A binder for this site on FAM136A, from Brachionus, had to cover a chemically mixed, largely helical surface. Leucine, valine and methionine side chains lay beside glutamines and charged groups, and burying the greasy parts risked stripping water from the polar ones without offering them new partners. The structures and binding outcomes described here were all computed, and none was measured in an experiment.

The target sequence was: MENFANKVQEEIDSIDREYLRKIQGNMFRCNANCCDNPNISQTDLERCLETCSHPAVKAQQFMNQQMQEIQDRVQRCLMSCADEIKDKAMFNKAEDLVNSAEMKKCSAKCEDEMLKILPNYTKKMREWLSKGNNL

The starting binder, a 92-residue minibinder, was: MKEIAKELLEVLSSKKISDDEFKKKLYKLLSRVEDMIENSDNMSEIEKKAAQKLADILLLLLIQIEQGYSPRNKSIIDKIKKAVRDILKEIN

Co-folded model of the target and the binder:
Amino acid sequence: MENFANKVQEEIDSIDREYLRKIQGNMFRCNANCCDNPNISQTDLERCLETCSHPAVKAQQFMNQQMQEIQDRVQRCLMSCADEIKDKAMFNKAEDLVNSAEMKKCSAKCEDEMLKILPNYTKKMREWLSKGNNL
Amino acid sequence: MKEIAKELLEVLSSKKISDDEFKKKLYKLLSRVEDMIENSDNMSEIEKKAAQKLADILLLLLIQIEQGYSPRNKSIIDKIKKAVRDILKEIN
């Protein structure tokens, strides 16, 4: 799973530079404009700042959801490995199962499968962020 | 069973323990849950199901650690804590 984790990090860094960081920069400039207005009440300022945050909050929520879906698929694959190995009744202790050659082989298969589907997630991320995050 | 779940939440919240201590505590907790499941004659169906869920959480976490994935990322830890808290609610 180390190669998959590294690839995910590379894609997230790319998406951050391409989309997310720009959204955050826009939020900070919007915040500064709110603060520069001397004619609004403290309550109106809070509302102004909240409105500035909406695009960044939505983008982060979408990204978190995609990352959770990826993590859920990894976890299902790894647990399926463990269940198959348990069904064979090969190990009495969980530590022996976790460190087994069978578990290492199955985990490597999980990594290969996850690497194949990762582009589907990153494509969806870029498409969502390019459309202005209303989907 | 509640005691093991609360200890897991405490371990997951700890910032002072090393990764090696974290792993050792998780294996100890998993062993305790497995012993409870094996000796489950006095457990209700709700408790048995909760114990199995807790064992699955611990097993999955340890598999990821032994494969080089670090689960101490805040979002991962927060998700696991929520799952453990949900288990505690089910047995109350």
């Amino acid at each position: 799973m180390e190669n998959f984790a590294n690839k995910v990090q590379e894609e997230i860094d790319s998406i951050d530079r391409e989309y997310l960081r720009k959204i955050q920069g826009n939020m900070f400039r919007c915040n500064a404009n709110c603060c520069d207005n001397p004619n609004i009440s403290q309550t109106d300022l809070e509302r102004c700042l909240e409105t500035c945050s909406h695009p960044a909050v939505k983008a982060q929520q979408f990204m978190n959801q995609q990352m959770q879906e990826i993590q859920d698929r990894v976890q299902r694959c790894l647990m399926s490995c463990a269940d198959e190995i348990k069904d064979k009744a090969m190990f009495n202790k969980a530590e022996d199962l976790v460190n087994s050659a069978e578990m290492k082989k199955c985990s490597a298969k999980c990594e290969d499968e996850m690497l194949k589907i990762l582009p589907n997630y990153t494509k969806k991320m870029r498409e969502w962020l390019s459309k202005g995050n209303n989907l | 069973m509640k005691e093991i779940a609360k200890e897991l939440l405490e371990v997951l919240s700890s910032k002072k323990i090393s990764d090696d201590e974290f792993k050792k505590k998780l294996y100890k907790l998993l062993s305790r849950v497995e012993d409870m499941i094996e000796n489950s004659d006095n457990m209700s169906e709700i408790e048995k199901k909760a114990a199995q869920k807790l064992a699955d959480i611990l097993l999955l976490l340890l598999i990821q650690i032994e494969q080089g994935y670090s689960p101490r990322n805040k979002s991962i830890i927060d998700k696991i804590k929520k799952a453990v808290r949900d288990i505690l609610k089910e047995i109350n």

The binder's third helix supplied much of the initial interface, with Leu60 and Ile63 meeting around target Leu78. From the second helix, Tyr27 and Leu30 rested against target Glu95 and Ala94, and from the fourth, Lys79 formed a salt bridge with target Asp72. Each round mutated the best design so far, the parent.

The first round changed glutamine 64 to glutamate and glutamate 66 to phenylalanine, and the binder appeared to underperform the parent by a wide margin. In the third helix, Gln64 had skimmed target Gln75 and Leu78, while Glu66 had leaned on target Val98. The variant could not be placed reliably on the target, leaving no contacts to explain the loss.

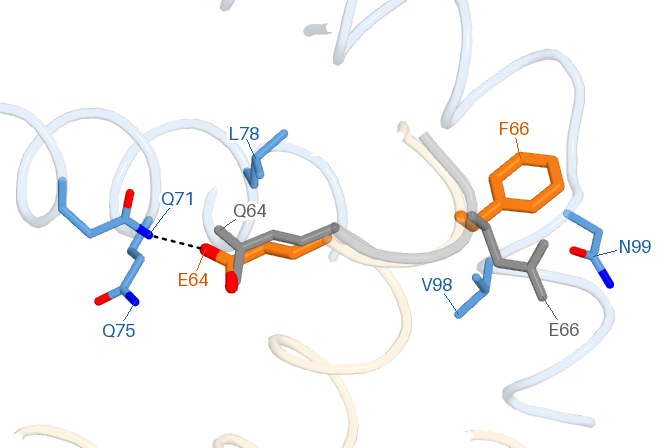
Glutamine 64 to glutamate and glutamate 66 to phenylalanine near target Gln75, Leu78 and Val98, with old side chains gray, new ones orange and target residues blue. The close-ups each come from a single predicted structure, whose polar contacts are dashed; only those that persist from model to model count as bonds in the text.

With glutamate 66 to lysine and lysine 79 to tyrosine, computed affinity improved. Lys66 kept the contact with target Val98 and added a hydrogen bond to Asn99. Tyr79 traded the salt bridge for a hydrogen bond to the same Asp72 and lay against target Gln68, Gln71 and Gln75, an aromatic ring being well suited to covering flat amides. Binder Gln64 also gained a hydrogen bond to target Gln75. Either mutation could have been responsible, and both were carried forward.

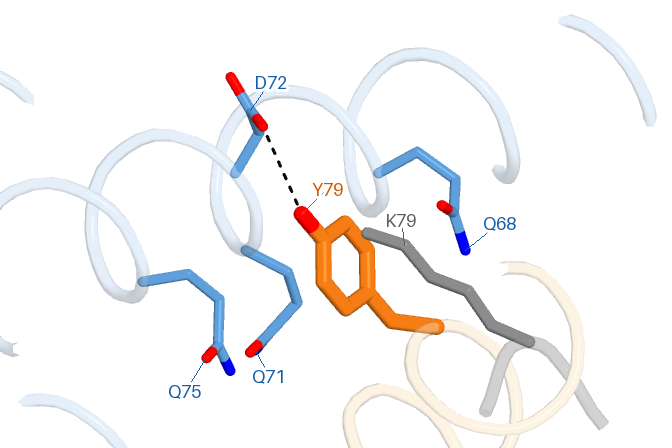
Lysine 79 to tyrosine, with target Gln68, Gln71, Asp72 and Gln75.

Leucine 30 to alanine reduced predicted engagement of the target. The leucine had reached from the second helix to cover target Ala94, which the alanine only grazed. Binder Glu34 and Leu59 picked up contacts with Ala94, but these apparently could not replace the larger hydrophobic side chain.

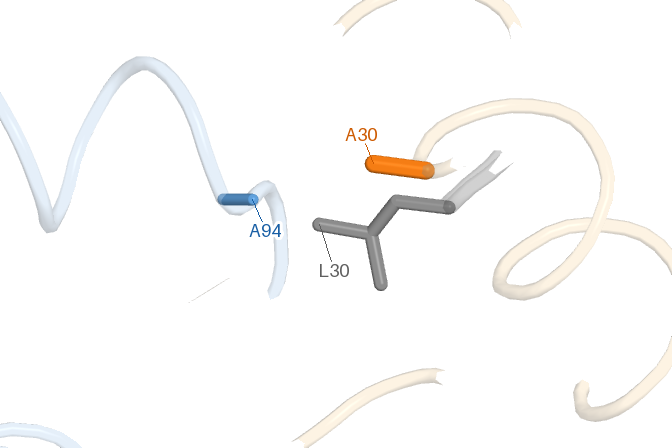
Leucine 30 to alanine, with target Ala94.

Changing tyrosine 69 to alanine strengthened the modelled complex, and this variant became the parent. The tyrosine, in a binder loop, had pressed against target Ala5. The alanine only brushed Asn3, Ala5 and Asn6, and binder Gln64 lost its hydrogen bond to target Gln75. The contacts did not explain the gain, though the ring may have crowded the target's amino terminus.

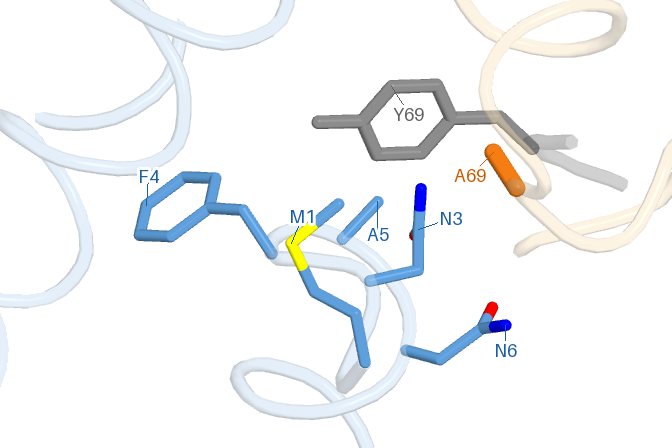
Tyrosine 69 to alanine, with target Met1, Asn3, Phe4, Ala5 and Asn6.

With isoleucine 76 to threonine in place, the binder was predicted to fall behind the parent. The isoleucine, in the fourth helix, had touched target Ala5, whereas the threonine made only glancing contact with Gln71. Farther away, binder Leu59 and Ile63 lost their hold on target Leu97 and Val98, suggesting that the smaller, polar residue altered how the helices sat.

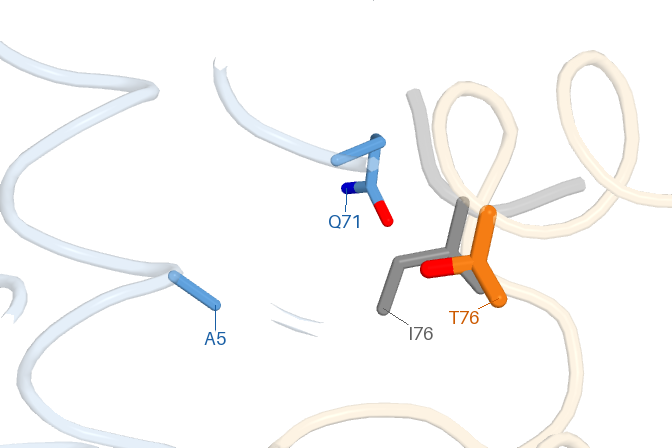
Isoleucine 76 to threonine, with target Ala5 and Gln71.

Computed affinity declined with tyrosine 79 to arginine and isoleucine 80 to threonine. Arg79 looked well supplied, forming a salt bridge with target Asp72 and hydrogen bonds to Gln68 and Gln75, while neither residue at binder position 80 made steady contact. However, binder Leu59 and Gln64 parted from target Leu97 and Leu78. Exposed polar bonds compete with water and may have been poor payment for that packing.

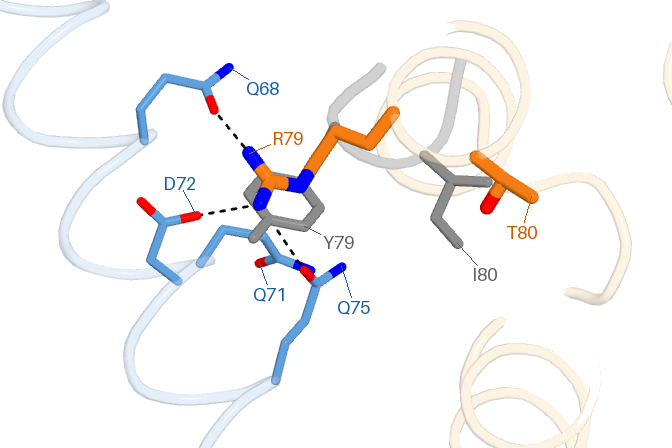
Tyrosine 79 to arginine and isoleucine 80 to threonine, with target Gln68, Gln71, Asp72 and Gln75.

Glutamine 67 to alanine and serine 75 to tyrosine together improved predicted engagement. Gln67, in the third helix, had hydrogen bonded to target Asn3 and Ser107. The alanine instead nestled against target Met1, with a hydrogen bond between their backbones. In the fourth helix, Tyr75 settled onto target Met67, which the serine had hardly reached, making the familiar pairing of an aromatic ring with methionine. Binder Gln64 gained target Val74, while Ile63 lost Val98. The mutations shared the credit, and both entered the parent.

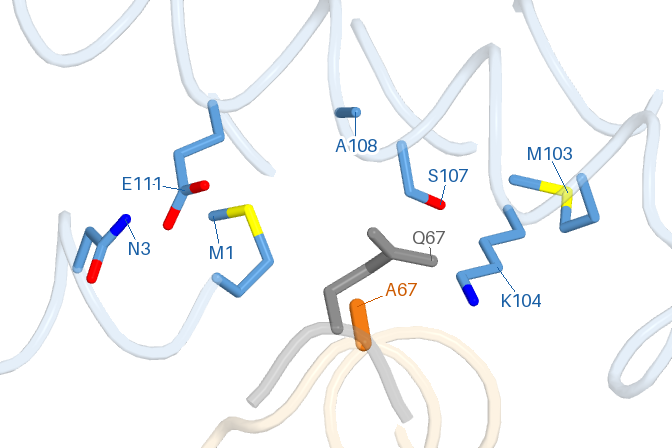
Glutamine 67 to alanine, with target Met1, Asn3, Met103 and Ser107.

After glutamine 64 to glutamate and isoleucine 80 to asparagine, the modelled complex held about as before, and the parent was retained. Glu64 preserved the hydrogen bond to target Gln71 and the contact with Leu78, losing Val74 but adding a hydrogen bond to Gln75. Binder position 80 lost only a faint touch on target Gln75. This tolerance cast suspicion on Phe66 in the first round, although the parent had since changed.

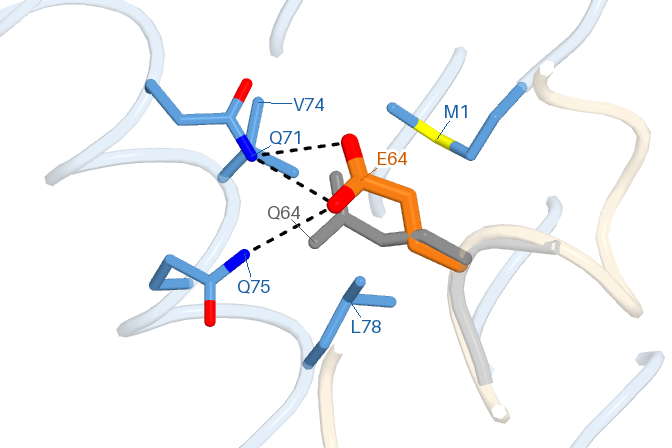
Glutamine 64 to glutamate, with target Gln71, Val74, Gln75 and Leu78.

Carrying valine 33 to alanine and isoleucine 76 to serine, the binder was expected to bind less well than the parent. Position 33 had no lasting target contact in either form, and Ser76, like the isoleucine in this parent, merely skirted target Gln71. Binder Leu59 and Gln64 nevertheless lost target Leu97 and Val74, pointing to an indirect effect.

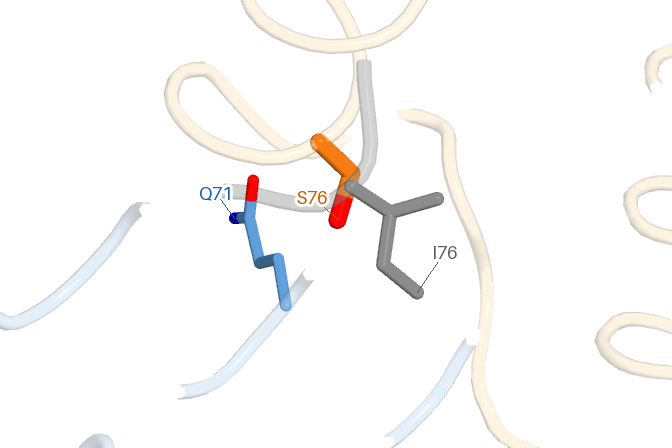
Isoleucine 76 to serine, with target Gln71.

For leucine 62 to alanine with isoleucine 80 to asparagine, computed affinity was on par with the parent's. Ala62, in the third helix, sat more snugly against target Val98 than the leucine had, and position 80 stayed at the fringe of target Gln75. Binder Ile63 regained Val98 and Glu34 engaged target Ala94, but with no net benefit the pair was dropped.

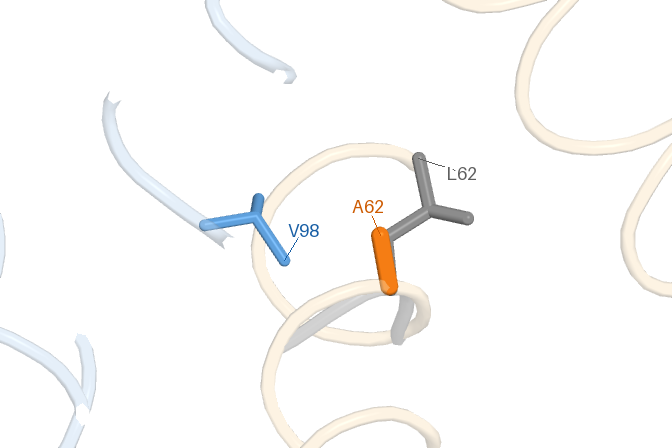
Leucine 62 to alanine, with target Val98.

Leucine 60 to phenylalanine and lysine 82 to histidine left predicted engagement comparable, so neither was kept. The ring retained target Gln75 and Leu78 and exchanged Met79 for Val74, while binder Leu59 took over Met79. Position 82 stayed marginal, beside target Gln68. Binder Gln64 and Ala67 lost hydrogen bonds and Tyr79 gained one, so the interface seemed to accommodate the larger hydrophobe by rearranging.

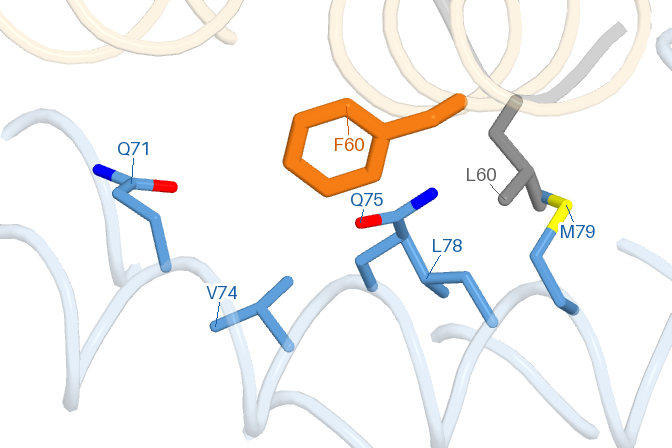
Leucine 60 to phenylalanine, with target Val74, Gln75, Leu78 and Met79.

Leucine 60 to arginine with isoleucine 63 to alanine greatly weakened the modelled complex. The original pair had covered target Leu78, Met79 and Met103, and no dependable binding geometry emerged without them. Putting a charge against this greasy patch while shrinking its neighbour plausibly undid the core of the interface, though the two effects were not separated.

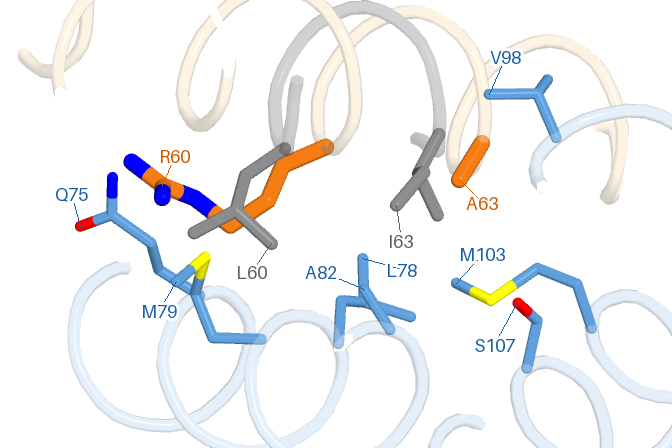
Leucine 60 to arginine and isoleucine 63 to alanine, with target Gln75, Leu78, Met79 and Met103.

With tyrosine 75 to glutamine and isoleucine 76 to leucine, the binder appeared to match the parent, which stayed in place. Gln75 of the binder kept target Met67, reached Ile12 and hydrogen bonded to Gln9, so a ring was apparently not essential there. Leu76 remained peripheral but preserved hydrophobic bulk. Binder Gln64 lost its contacts with target Gln71 and Val74.

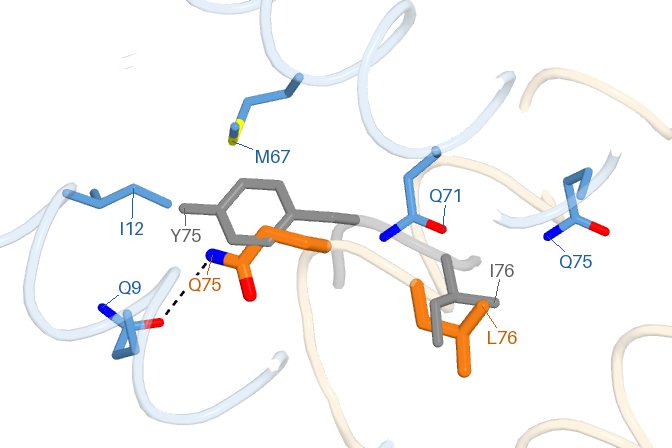
Tyrosine 75 to glutamine and isoleucine 76 to leucine, with target Gln9, Ile12, Met67 and Gln71.

Computed affinity fell with glutamate 34 to asparagine and glutamine 64 to asparagine. Position 34, in the second helix, lost its light touch on target Ala94. Asn64 hydrogen bonded to target Gln75 but gave up Gln71, Val74 and Leu78. Since glutamate had been tolerated at 64, the shorter reach was a plausible cause, though Asn34 may have contributed.

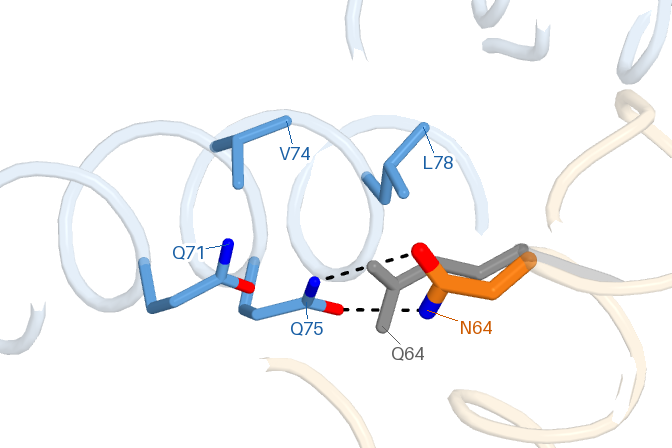
Glutamine 64 to asparagine, with target Gln71, Val74, Gln75 and Leu78.

Aspartate 78 to glutamate with tyrosine 79 to arginine sharply reduced predicted engagement. Binder position 78 lost only a slight contact with target Gln68. Arg79 paired with target Asp72 and hydrogen bonded to Gln75, but abandoned Gln68 and Gln71, which the ring had covered. Binder Leu59 and Gln64 also slipped off target Leu97 and Val74.

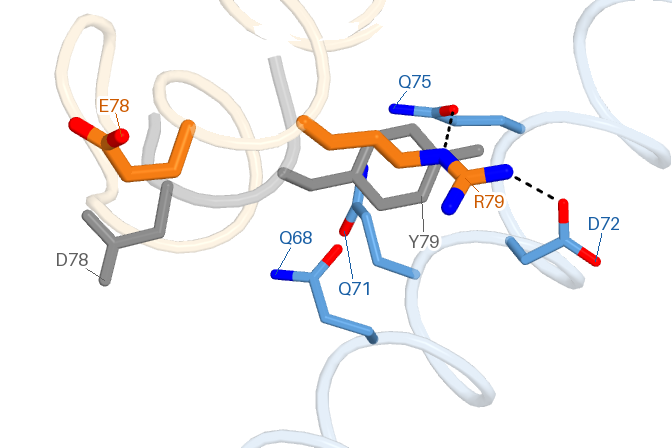
Aspartate 78 to glutamate and tyrosine 79 to arginine, with target Gln68, Gln71, Asp72 and Gln75.

Lysine 66 to glutamate with tyrosine 79 to arginine weakened the modelled complex. Glu66 kept target Val98 but lost Asn99, and Arg79 again held target Asp72 and Gln75 without Gln68 or Gln71. New polar links elsewhere, including a salt bridge from binder Asp56 to target Lys86, did not compensate. Every Arg79 variant had fared worse, which implicated the loss of the ring, although arginine was never tested alone.

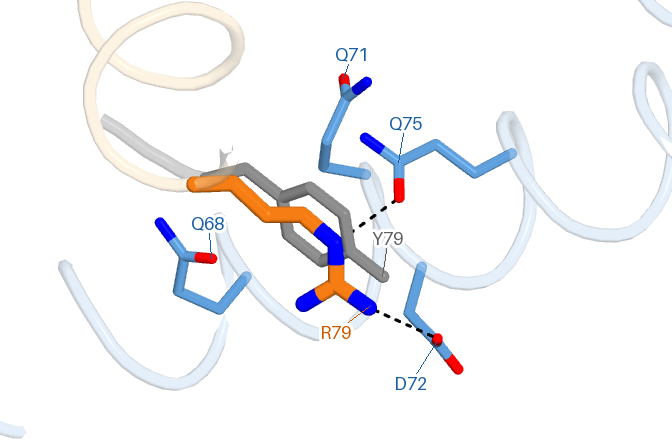
Tyrosine 79 to arginine, with target Gln68, Gln71, Asp72 and Gln75.

With glutamate 34 to threonine and leucine 62 to methionine, the binder was predicted to underperform the parent. Thr34 lost the faint contact with target Ala94, and Met62 grazed target Val98 much as the leucine had. These contacts explained little, though both replacements for Glu34 were poorer helix formers and both came with a decline.

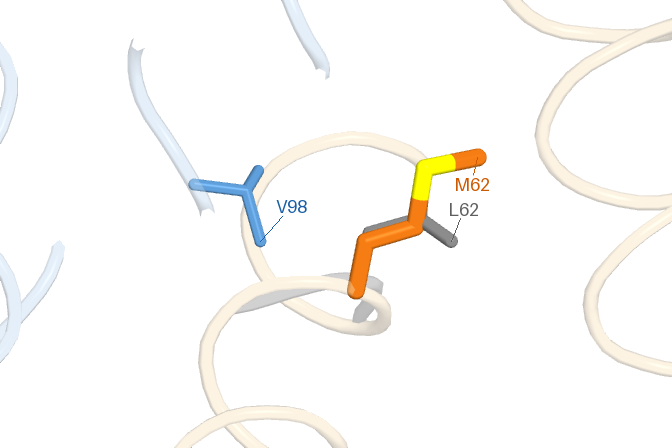
Leucine 62 to methionine, with target Val98.

With isoleucine 76 to serine alone, computed affinity dropped steeply. The serine stayed at the margin of target Gln71 and Gln75. Binder Ala69 gained target Met1, but Leu59 lost Leu97, and Gln64 lost Val74 and Leu78. Taken with the threonine and leucine variants, this suggested that hydrophobic bulk at 76 held the binder's helices in position. Why serine had cost less alongside Ala33 was unclear.

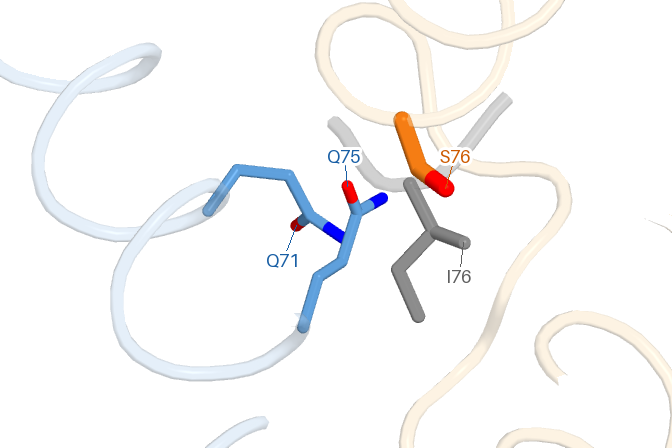
Isoleucine 76 to serine, with target Gln71 and Gln75.

The best design overall came from the seventh round and carried Lys66, Ala67, Ala69, Tyr75 and Tyr79. It was predicted to bind far better than the start, with a confidently modelled interface.

Its sequence was: MKEIAKELLEVLSSKKISDDEFKKKLYKLLSRVEDMIENSDNMSEIEKKAAQKLADILLLLLIQIKAGASPRNKYIIDYIKKAVRDILKEIN

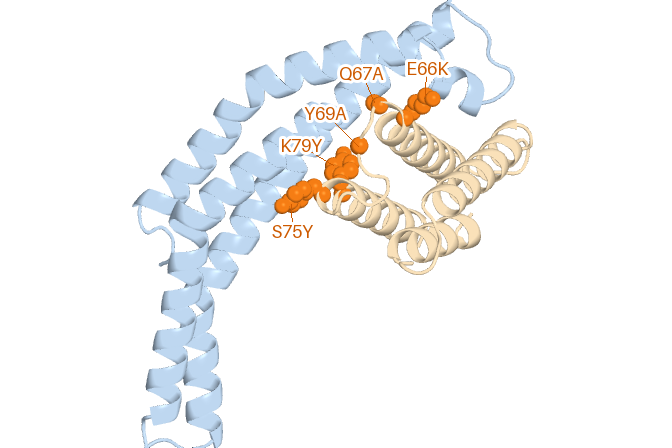
The whole final complex, with the target pale blue, the binder pale orange and side chains that differ from the start as orange spheres.

The predictions favored a hydrophobic centre, with binder Leu60 and Ile63 over target Leu78, Met79 and Met103, flanked by Leu59 on target Leu97 and Leu30 on target Ala94. Phenylalanine was tolerated at 60. Around this centre, they favored glutamine or glutamate at binder position 64 to reach target Gln71 and Leu78, lysine at 66 for target Val98 and Asn99, and tyrosine at 79 across target Asp72 and the neighbouring glutamines. Alanines at 67 and 69 suited the target's amino terminus, tyrosine or glutamine at 75 could reach target Met67, and position 76 called for isoleucine or leucine despite little direct contact.

The clearest things to avoid were a small polar residue at 76 and alanine at 30. On the evidence of paired mutations, the predictions also disfavored charge or lost bulk in the hydrophobic centre, phenylalanine at 66, shorter side chains at 34 and 64, and arginine at 79, even with its salt bridge.